# A nanobody against replication factor A protein 3

The target is replication factor A protein 3 from Zoopagomycota, or possibly one domain of it.

Target sequence: MEKPTPRVNSGMLPQYTNTSVRLVGKVLQVQGTKAILEASDHGKVNIDLMPENNFGTQYVEVIGLVQDGRSIQEYSSCNLGDNFDLGNYNKLVELSQKYQGLFQ

Starting nanobody, numbered sequentially along the chain: QVQLVETGGGLVQAGGSLRLSCAASGNISNALLVGWYRQAPGKQRELVAAIYLNGRLKYADSVQGRFTISRDNAKNAVYLQMNSLTPEDTAVYFCNANLISRANLDYYYDYWGQGTQVTVSS

Backbone model:
């Protein structure tokens, strides 16, 4: 019943439709309650922001629910600063998927 | 812990209507998704209708225009109005709620009811 929130990149989103996930990305655009992030695999992800969102740095972590395999409804976010290594993060994401069946 | 209980299923003739209700034992107003899934014999469970936290609605193509999902947050309830039913709608219908843990964002809750049978005769 209680389930860990998986770390994902953009290519993984379709398999997590209607599931809550954690995604780190570079903020490319923010307009109203919509944002576009570049995920750790360099794919673009649409974010439906909460009205009280606090995107304030170039890199953010978003926790939320995947909709239609291409967007995330944001529940919470955290600013990671302007110097974040997406490449290393993507290695973490891929490792977490490789071993997900052992720790799920 | 939240429990979900479905009511309102039963046997109905093709062309008829049913209203399903899902009562939650706790607050689900902050759920990222509340919705209805169904599973026919020999088939995988499929989404029928959902309400997302931002108020957006989603319907399966096969039920668009015939089914209406709604909610009453004061009663912790979710409803599915099913009109113009056909035998292909025969299935067990499940209520679902997806909530993120307020205490620990590393976890989420995926609550399911036990299901209610809907049978549509020709």
């Amino acid at each position: 019943m209680e389930k860990p929130t998986p770390r994902v990149n953009s290519g993984m989103l379709p398999q997590y439709t209607n599931t809550s996930v954690r995604l780190v990305g570079k903020v490319l655009q923010v307009q109203g309650t919509k944002a576009i992030l570049e995920a750790s695999d360099h794919g673009k992800v649409n974010i439906d922001l909460m009205p009280e969102n606090n995107f304030g740095t170039q890199y953010v972590e978003v926790i939320g629910l995947v909709q239609d395999g291409r967007s995330i409804q944001e529940y919470s976010s955290c600013n990671l600063g302007d110097n974040f290594d997406l490449g290393n993060y993507n290695k973490l994401v891929e490792l977490s998927q490789k071993y997900q069946g052992l720790f799920q | 812990q939240v429990q979900l209980v479905e009511t309102g299923g039963g046997l109905v003739q093709a062309g008829g209507s049913l209203r399903l209700s899902c009562a939650a034992s706790g607050n689900i107003s902050n759920a990222l998704l509340v919705g209805w899934y169904r599973q026919a014999p020999g088939k995988q469970r499929e989404l029928v209708a959902a309400i997302y936290l931002n108020g957006r609605l989603k319907y399966a193509d096969s039920v668009q225009g015939r089914f209406t999902i709604s909610r009453d947050n004061a009663k912790n309830a979710v409803y599915l109005q099913m009109n113009s039913l056909t035998p292909e709608d025969t299935a067990v219908y499940f209520c679902n709620a997806n909530l993120i843990s307020r205490a620990n964002l590393d976890y989420y809750y995926d609550y399911w009811g036990q299901g209610t049978q809907v049978t549509v005769s020709s």

Nothing here rests on a binding measurement, as every structure and outcome is a computed prediction.

## CDR3 and CDR1 at the target's strands

In round 1, if we introduce Y107D into the starting design, our initial incumbent, what we see is much looser predicted binding. The binder's Y107, in CDR3, rests against target E2, K3 and P4, and its backbone hydrogen-bonds to target T5. The variant cannot be placed on the target with confidence. Aspartate removes a broad aromatic surface and brings a negative charge near target E2, and either could explain the loss. The incumbent keeps its tyrosine.

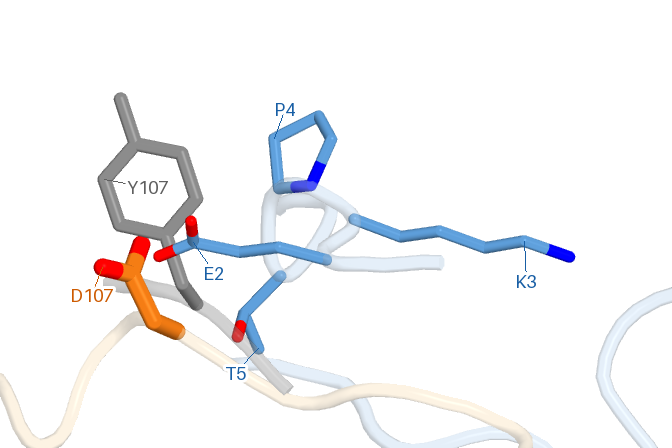
Y107D is laid onto the earlier design's pose beside target E2, K3, P4 and T5, with the old side chain in gray, the new one in orange and target residues in blue. Only one of the repeated predictions is pictured each time, with dashes for its possible hydrogen bonds; the text counts only contacts that most of the models share.

Swapped into the incumbent in round 2, the L32Y/D106W pair severely impairs predicted binding. The binder's L32, in CDR1, lies against target L65 and Y75 and makes a backbone hydrogen bond to target Q73. Its D106, in CDR3, bonds through the backbone to target T5 and forms a salt bridge with target R22. No reliable complex emerges for the variant. Both replacements add bulk, and tryptophan cannot form the salt bridge, but we cannot divide the blame between them. The pair is discarded.

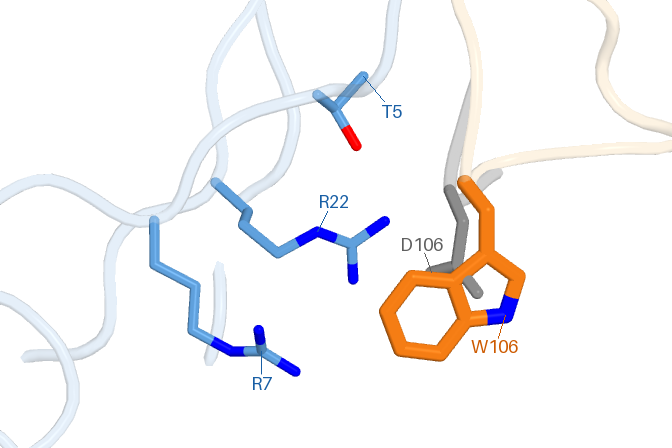
D106W is shown with target T5, R7 and R22.

In round 3, the predicted affinity conferred by L32V/N98F trails that of the incumbent by a wide margin. The binder's N98, in CDR3, hydrogen-bonds to target S20 and touches target L65, which L32 also contacts. Valine shortens one side chain, while phenylalanine replaces a small amide with a ring that cannot make the same bond. The variant's position on the target is uncertain, and this round alone does not separate the two effects. Neither mutation is kept.

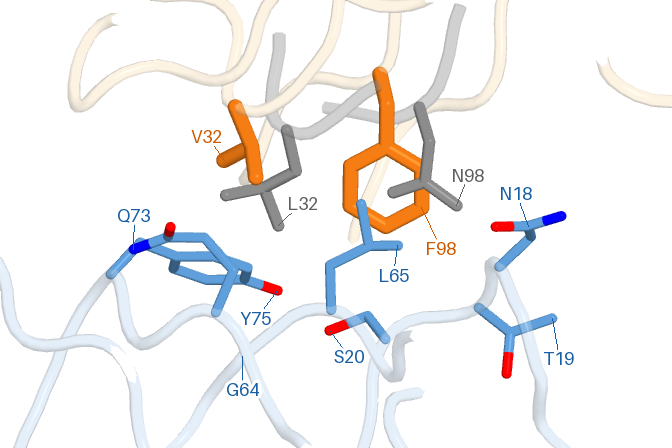
L32V and N98F appear among target N18, S20, L65, Q73 and Y75.

If we introduce L32S in round 4, predicted binding holds about steady. The binder's serine loses contact with target Y75 but keeps the contact with target L65 and the backbone bond to target Q73. Meanwhile, binder I100 gains a contact with target G64. The full leucine side chain therefore seems dispensable, but shrinking it brings no clear benefit, so the incumbent stands.

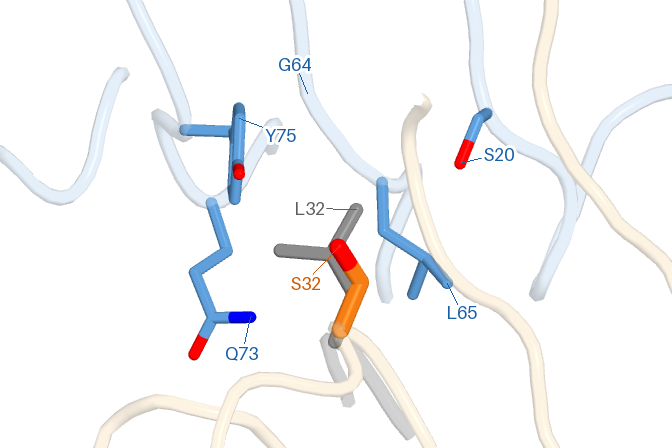
L32S is shown with target G64, L65, Q73 and Y75.

Round 5 swaps in L32H, which sharply impairs predicted binding. Histidine reaches the same target residues as leucine, L65, Y75 and Q73, although binder Y107 loses its backbone bond to target T5. These contacts do little to explain so large a drop. Since serine is tolerated, polarity alone is unlikely to be the cause, and the rigid ring may simply fit poorly. Leucine stays.

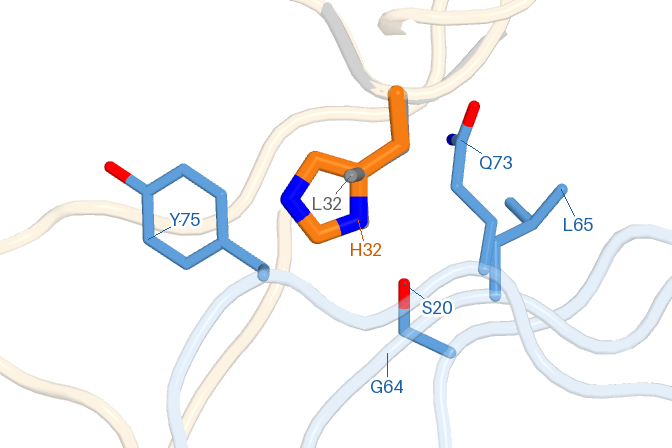
L32H is shown near target L65, Q73 and Y75.

## CDR2 and the surface around target L65

The predicted affinity conferred by R56Y in round 6 roughly equals that of the incumbent. The binder's R56, in CDR2, forms a salt bridge with target D68, whereas tyrosine finds no lasting partner. Elsewhere, binder Y52, R102 and L105 gain contacts with target N18, Y75 and S76, respectively. These may offset the loss, or the bridge may matter little because binder K58 also pairs with target D68. The mutation is not adopted.

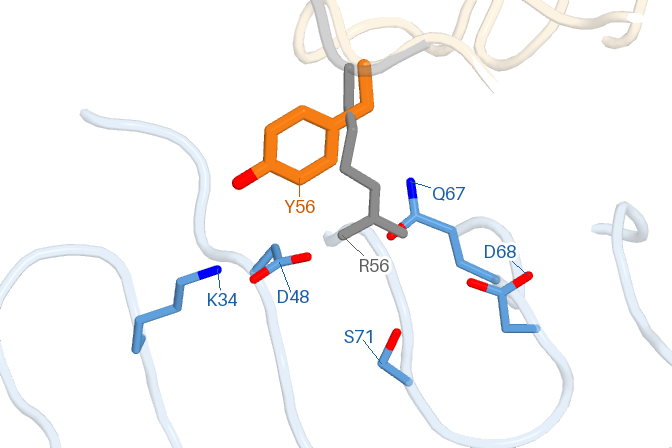
R56Y is shown with target D48, Q67 and D68 among its neighbours.

In round 7, if we introduce N98F by itself, we see far looser predicted binding. As in round 3, no dependable binding geometry is found, so N98F is enough to produce that kind of result without L32V. A phenyl ring probably crowds the space near target S20 and L65, besides giving up the asparagine's hydrogen bond. The binder retains N98.

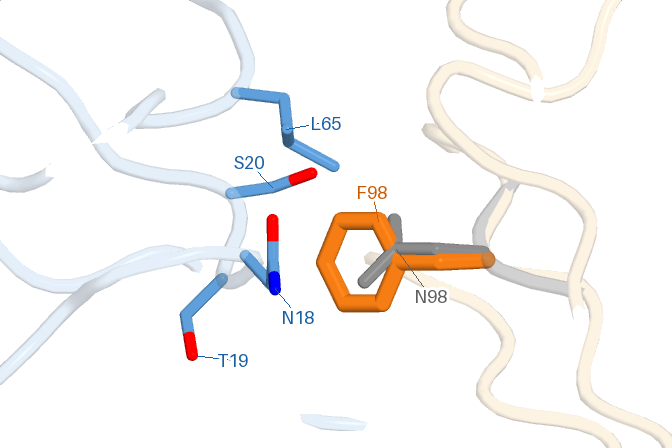
N98F is laid onto the earlier design's pose near target N18, T19, S20 and L65.

Swapped in for round 8, the CDR2 pair Y52S/N54D greatly impairs predicted binding. The binder's Y52 hydrogen-bonds to target N18 and covers target L65 and Q67, while its N54 touches target Q73 and bonds to it through the backbone. The variant has no trustworthy placement. Serine is probably too short to span the tyrosine's partners, and aspartate adds charge near the acidic target D48. Either could be responsible, and both are dropped.

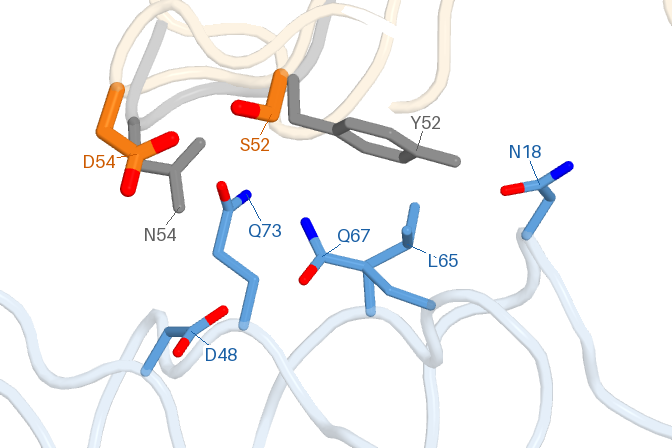
Y52S and N54D are laid onto the earlier design's pose beside target N18, D48, L65, Q67 and Q73.

## The target's N-terminal strand and the patch around Y75

In round 9, the predicted affinity conferred by L53M/D110P exceeds that of the incumbent. In CDR2, the binder's L53 touches target M50; methionine leans against target Q73 instead and preserves the backbone bond to it. In CDR3, proline keeps D110's contact with target K3 but gives up the salt bridge to that lysine and the backbone bond to target M1.

The neighbours shift too. Binder N98 leaves target S20 and L65 to bond with the backbone of target N18, binder Y52 settles against N18, and binder I100 loses contact with target S20. A flexible methionine or a stiffer CDR3 might improve the fit, but neither mutation can be credited alone. The double mutant becomes the incumbent.

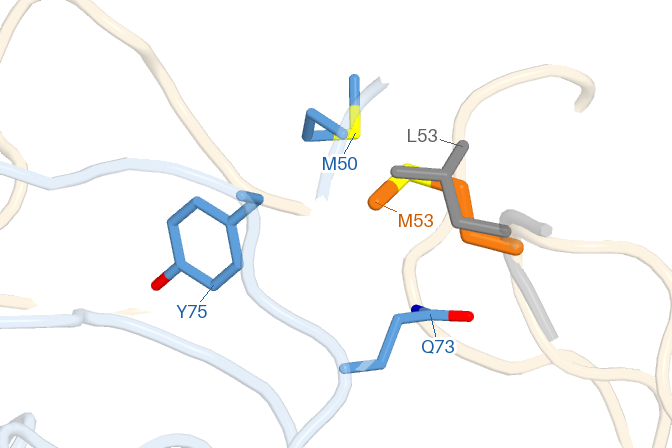
L53M is shown with target M50, Q73 and Y75.

If we introduce L32K in round 10, what we see is much looser predicted binding. The nanobody adopts a different pose, in which the lysine touches target Y75 but neither L65 nor Q73. A long, charged side chain probably suits the original, largely nonpolar site poorly. Together with serine and histidine, it suggests that binder position 32 accepts a small residue more readily than a large polar one. The incumbent is unchanged.

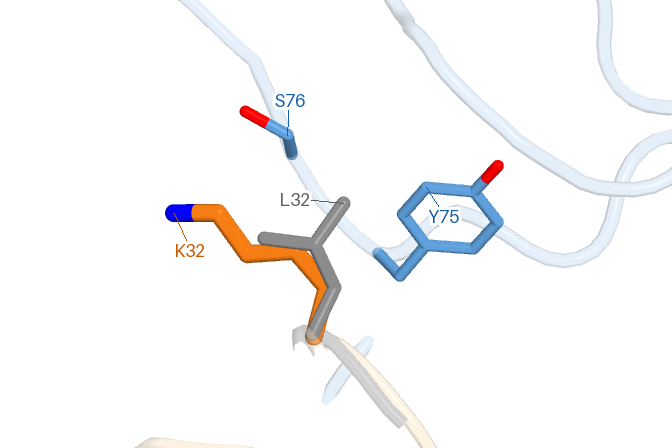
L32K is shown near target Y75 and S76, with the old binder laid onto the new pose.

Swapped into the incumbent in round 11, D106E leaves predicted binding essentially unaltered. Glutamate preserves the backbone bonding to target T5 and the salt bridge with target R22, and binder Y37 gains a hydrogen bond to target N18. Arginine's flexible side chain can apparently meet a carboxylate of either length. With no clear gain, aspartate remains.

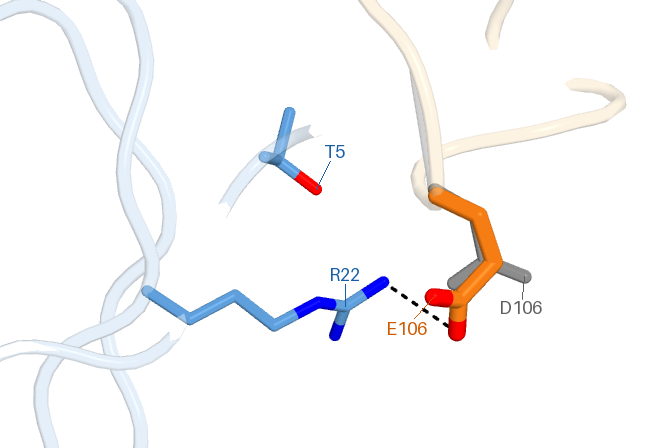
D106E is shown with target T5 and R22.

The predicted affinity conferred by S101N in round 12 exceeds that of the incumbent. Neither serine nor asparagine makes a persistent target contact from this CDR3 position. Elsewhere, binder Y37 bonds to target N18 and binder M53 reaches target M50, while binder Y52 and N54 lie less closely against target N18 and Q73, respectively. These exchanges offer no clear explanation, though an effect on loop shape is possible. S101N is carried forward.

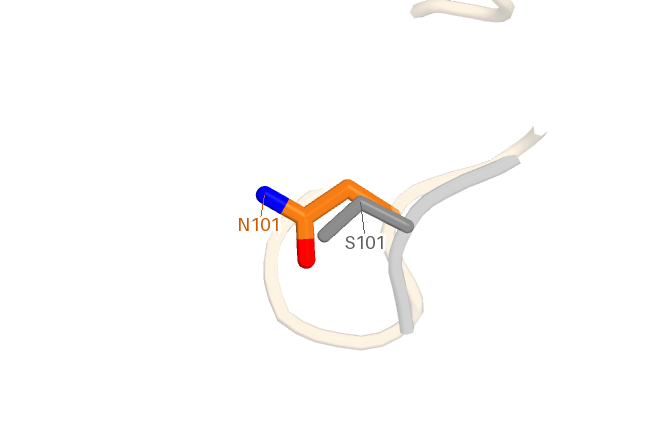
S101N is shown with no target residue close enough to be drawn.

In round 13, if we introduce P110V, we see tighter predicted binding. Valine keeps the contact with target K3 and restores the backbone bond to target M1. Unlike proline, it has a backbone NH to donate, and its branched side chain favors an extended strand, which plausibly helps CDR3 pair with the target's N-terminus. Binder N101 now hydrogen-bonds to target E2 and binder Y52 again lies against target N18, although binder R102 loses a bond to the backbone of target Y75. This variant becomes the incumbent.

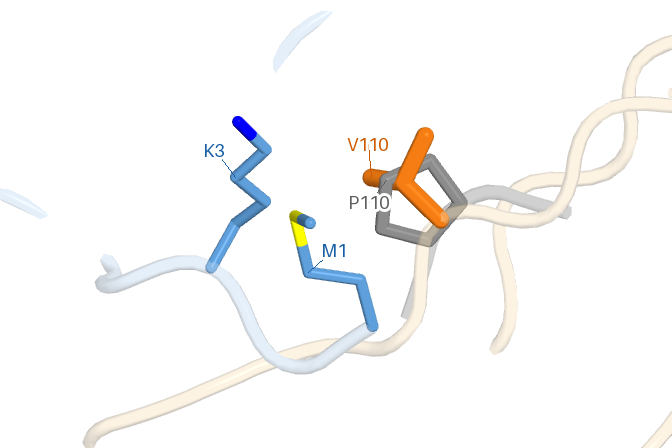
P110V is shown beside target M1 and K3.

Round 14 swaps in Y108N, which severely impairs predicted binding. The binder's Y108 spreads across target K3, P4, T5, T19 and S20 and hydrogen-bonds to the backbone of S20. Asparagine keeps the backbone pairing with target K3 and makes its own bond to S20, but the broad packing disappears. The bonds from binder M53 to target Q73 and from binder N101 to target E2 also go. Local hydrogen bonding apparently cannot replace the ring's surface, and tyrosine is retained.

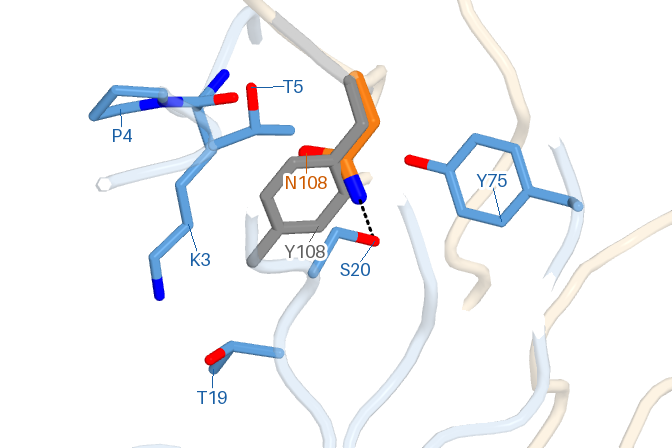
Y108N is shown with target K3, P4, T5, T19, S20 and Y75.

In round 15, the predicted affinity conferred by I100E/D106E falls far short of the incumbent's. The binder's I100, in CDR3, rests against target Y75, while D106 engages target T5 and R22. The variant yields no convincing complex. Because D106E alone was tolerated in an earlier incumbent, suspicion falls on I100E, which puts a charge where a hydrocarbon met an aromatic ring. The pair is set aside.

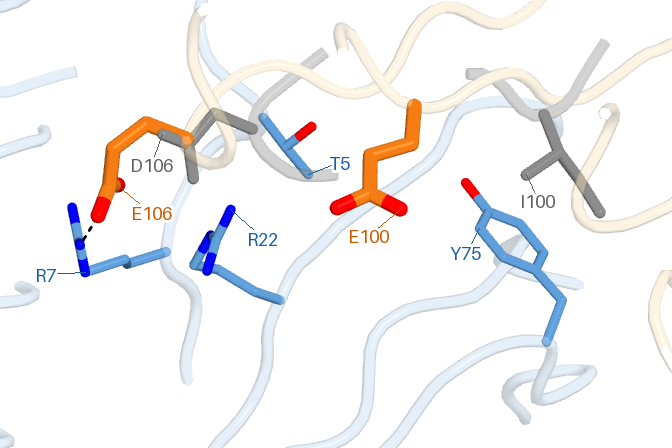
I100E and D106E are shown with target T5, R7, R22 and Y75.

If we introduce I100H in round 16, what we see is far looser predicted binding, and again the binder's placement is unresolved. Histidine is mostly uncharged, so this position seems to need more than the absence of charge. The branched, nonpolar shape of isoleucine probably suits the surface at target Y75 better than either polar replacement. The incumbent keeps I100.

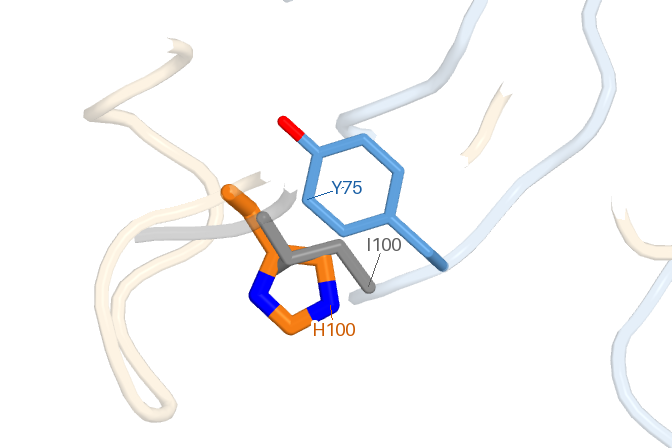
I100H is laid onto the earlier design's pose beside target Y75.

## What the target wants from a binder

The best design is the incumbent from round 13, which carries L53M/S101N/D110V relative to the start. Its interface is modelled with confidence, and its predicted binding is far better than that of the starting nanobody.

Final sequence: QVQLVETGGGLVQAGGSLRLSCAASGNISNALLVGWYRQAPGKQRELVAAIYMNGRLKYADSVQGRFTISRDNAKNAVYLQMNSLTPEDTAVYFCNANLINRANLDYYYVYWGQGTQVTVSS

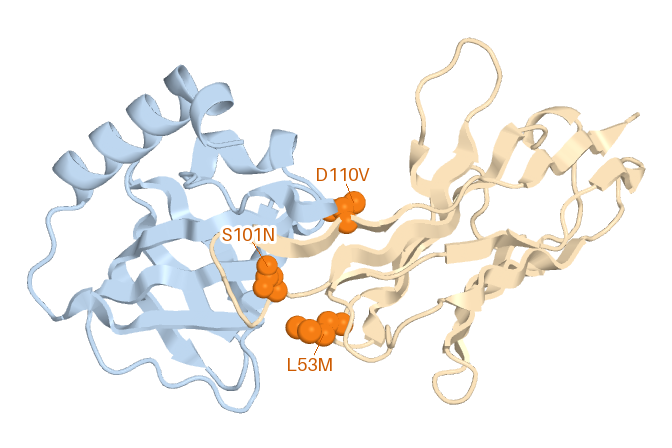
The final complex is shown with the target in pale blue, the binder in pale orange and the side chains that differ from the start as orange spheres.

The predictions favor a CDR3 that pairs backbone to backbone with target M1, K3 and T5 and covers that strand with the aromatic rings of binder Y107 and Y108. At binder position 110 they prefer valine to proline, and the original salt bridge to target K3 appears dispensable. Either acidic residue serves at binder position 106, opposite target R22, and asparagine is preferred to serine at 101.

Around target N18, L65 and Y75, the predictions favor a nonpolar isoleucine at binder position 100, a compact asparagine at 98, and leucine or serine at 32. In CDR2 they support keeping Y52 and N54, which were changed only together, and M53, which arrived alongside another mutation. Binder R56 is replaceable, at least with K58 still facing target D68.

The changes they disfavor are small polar residues in place of the binder's tyrosines at 107 and 108, a bulky ring at 98, histidine or lysine at 32, and histidine or probably glutamate at 100.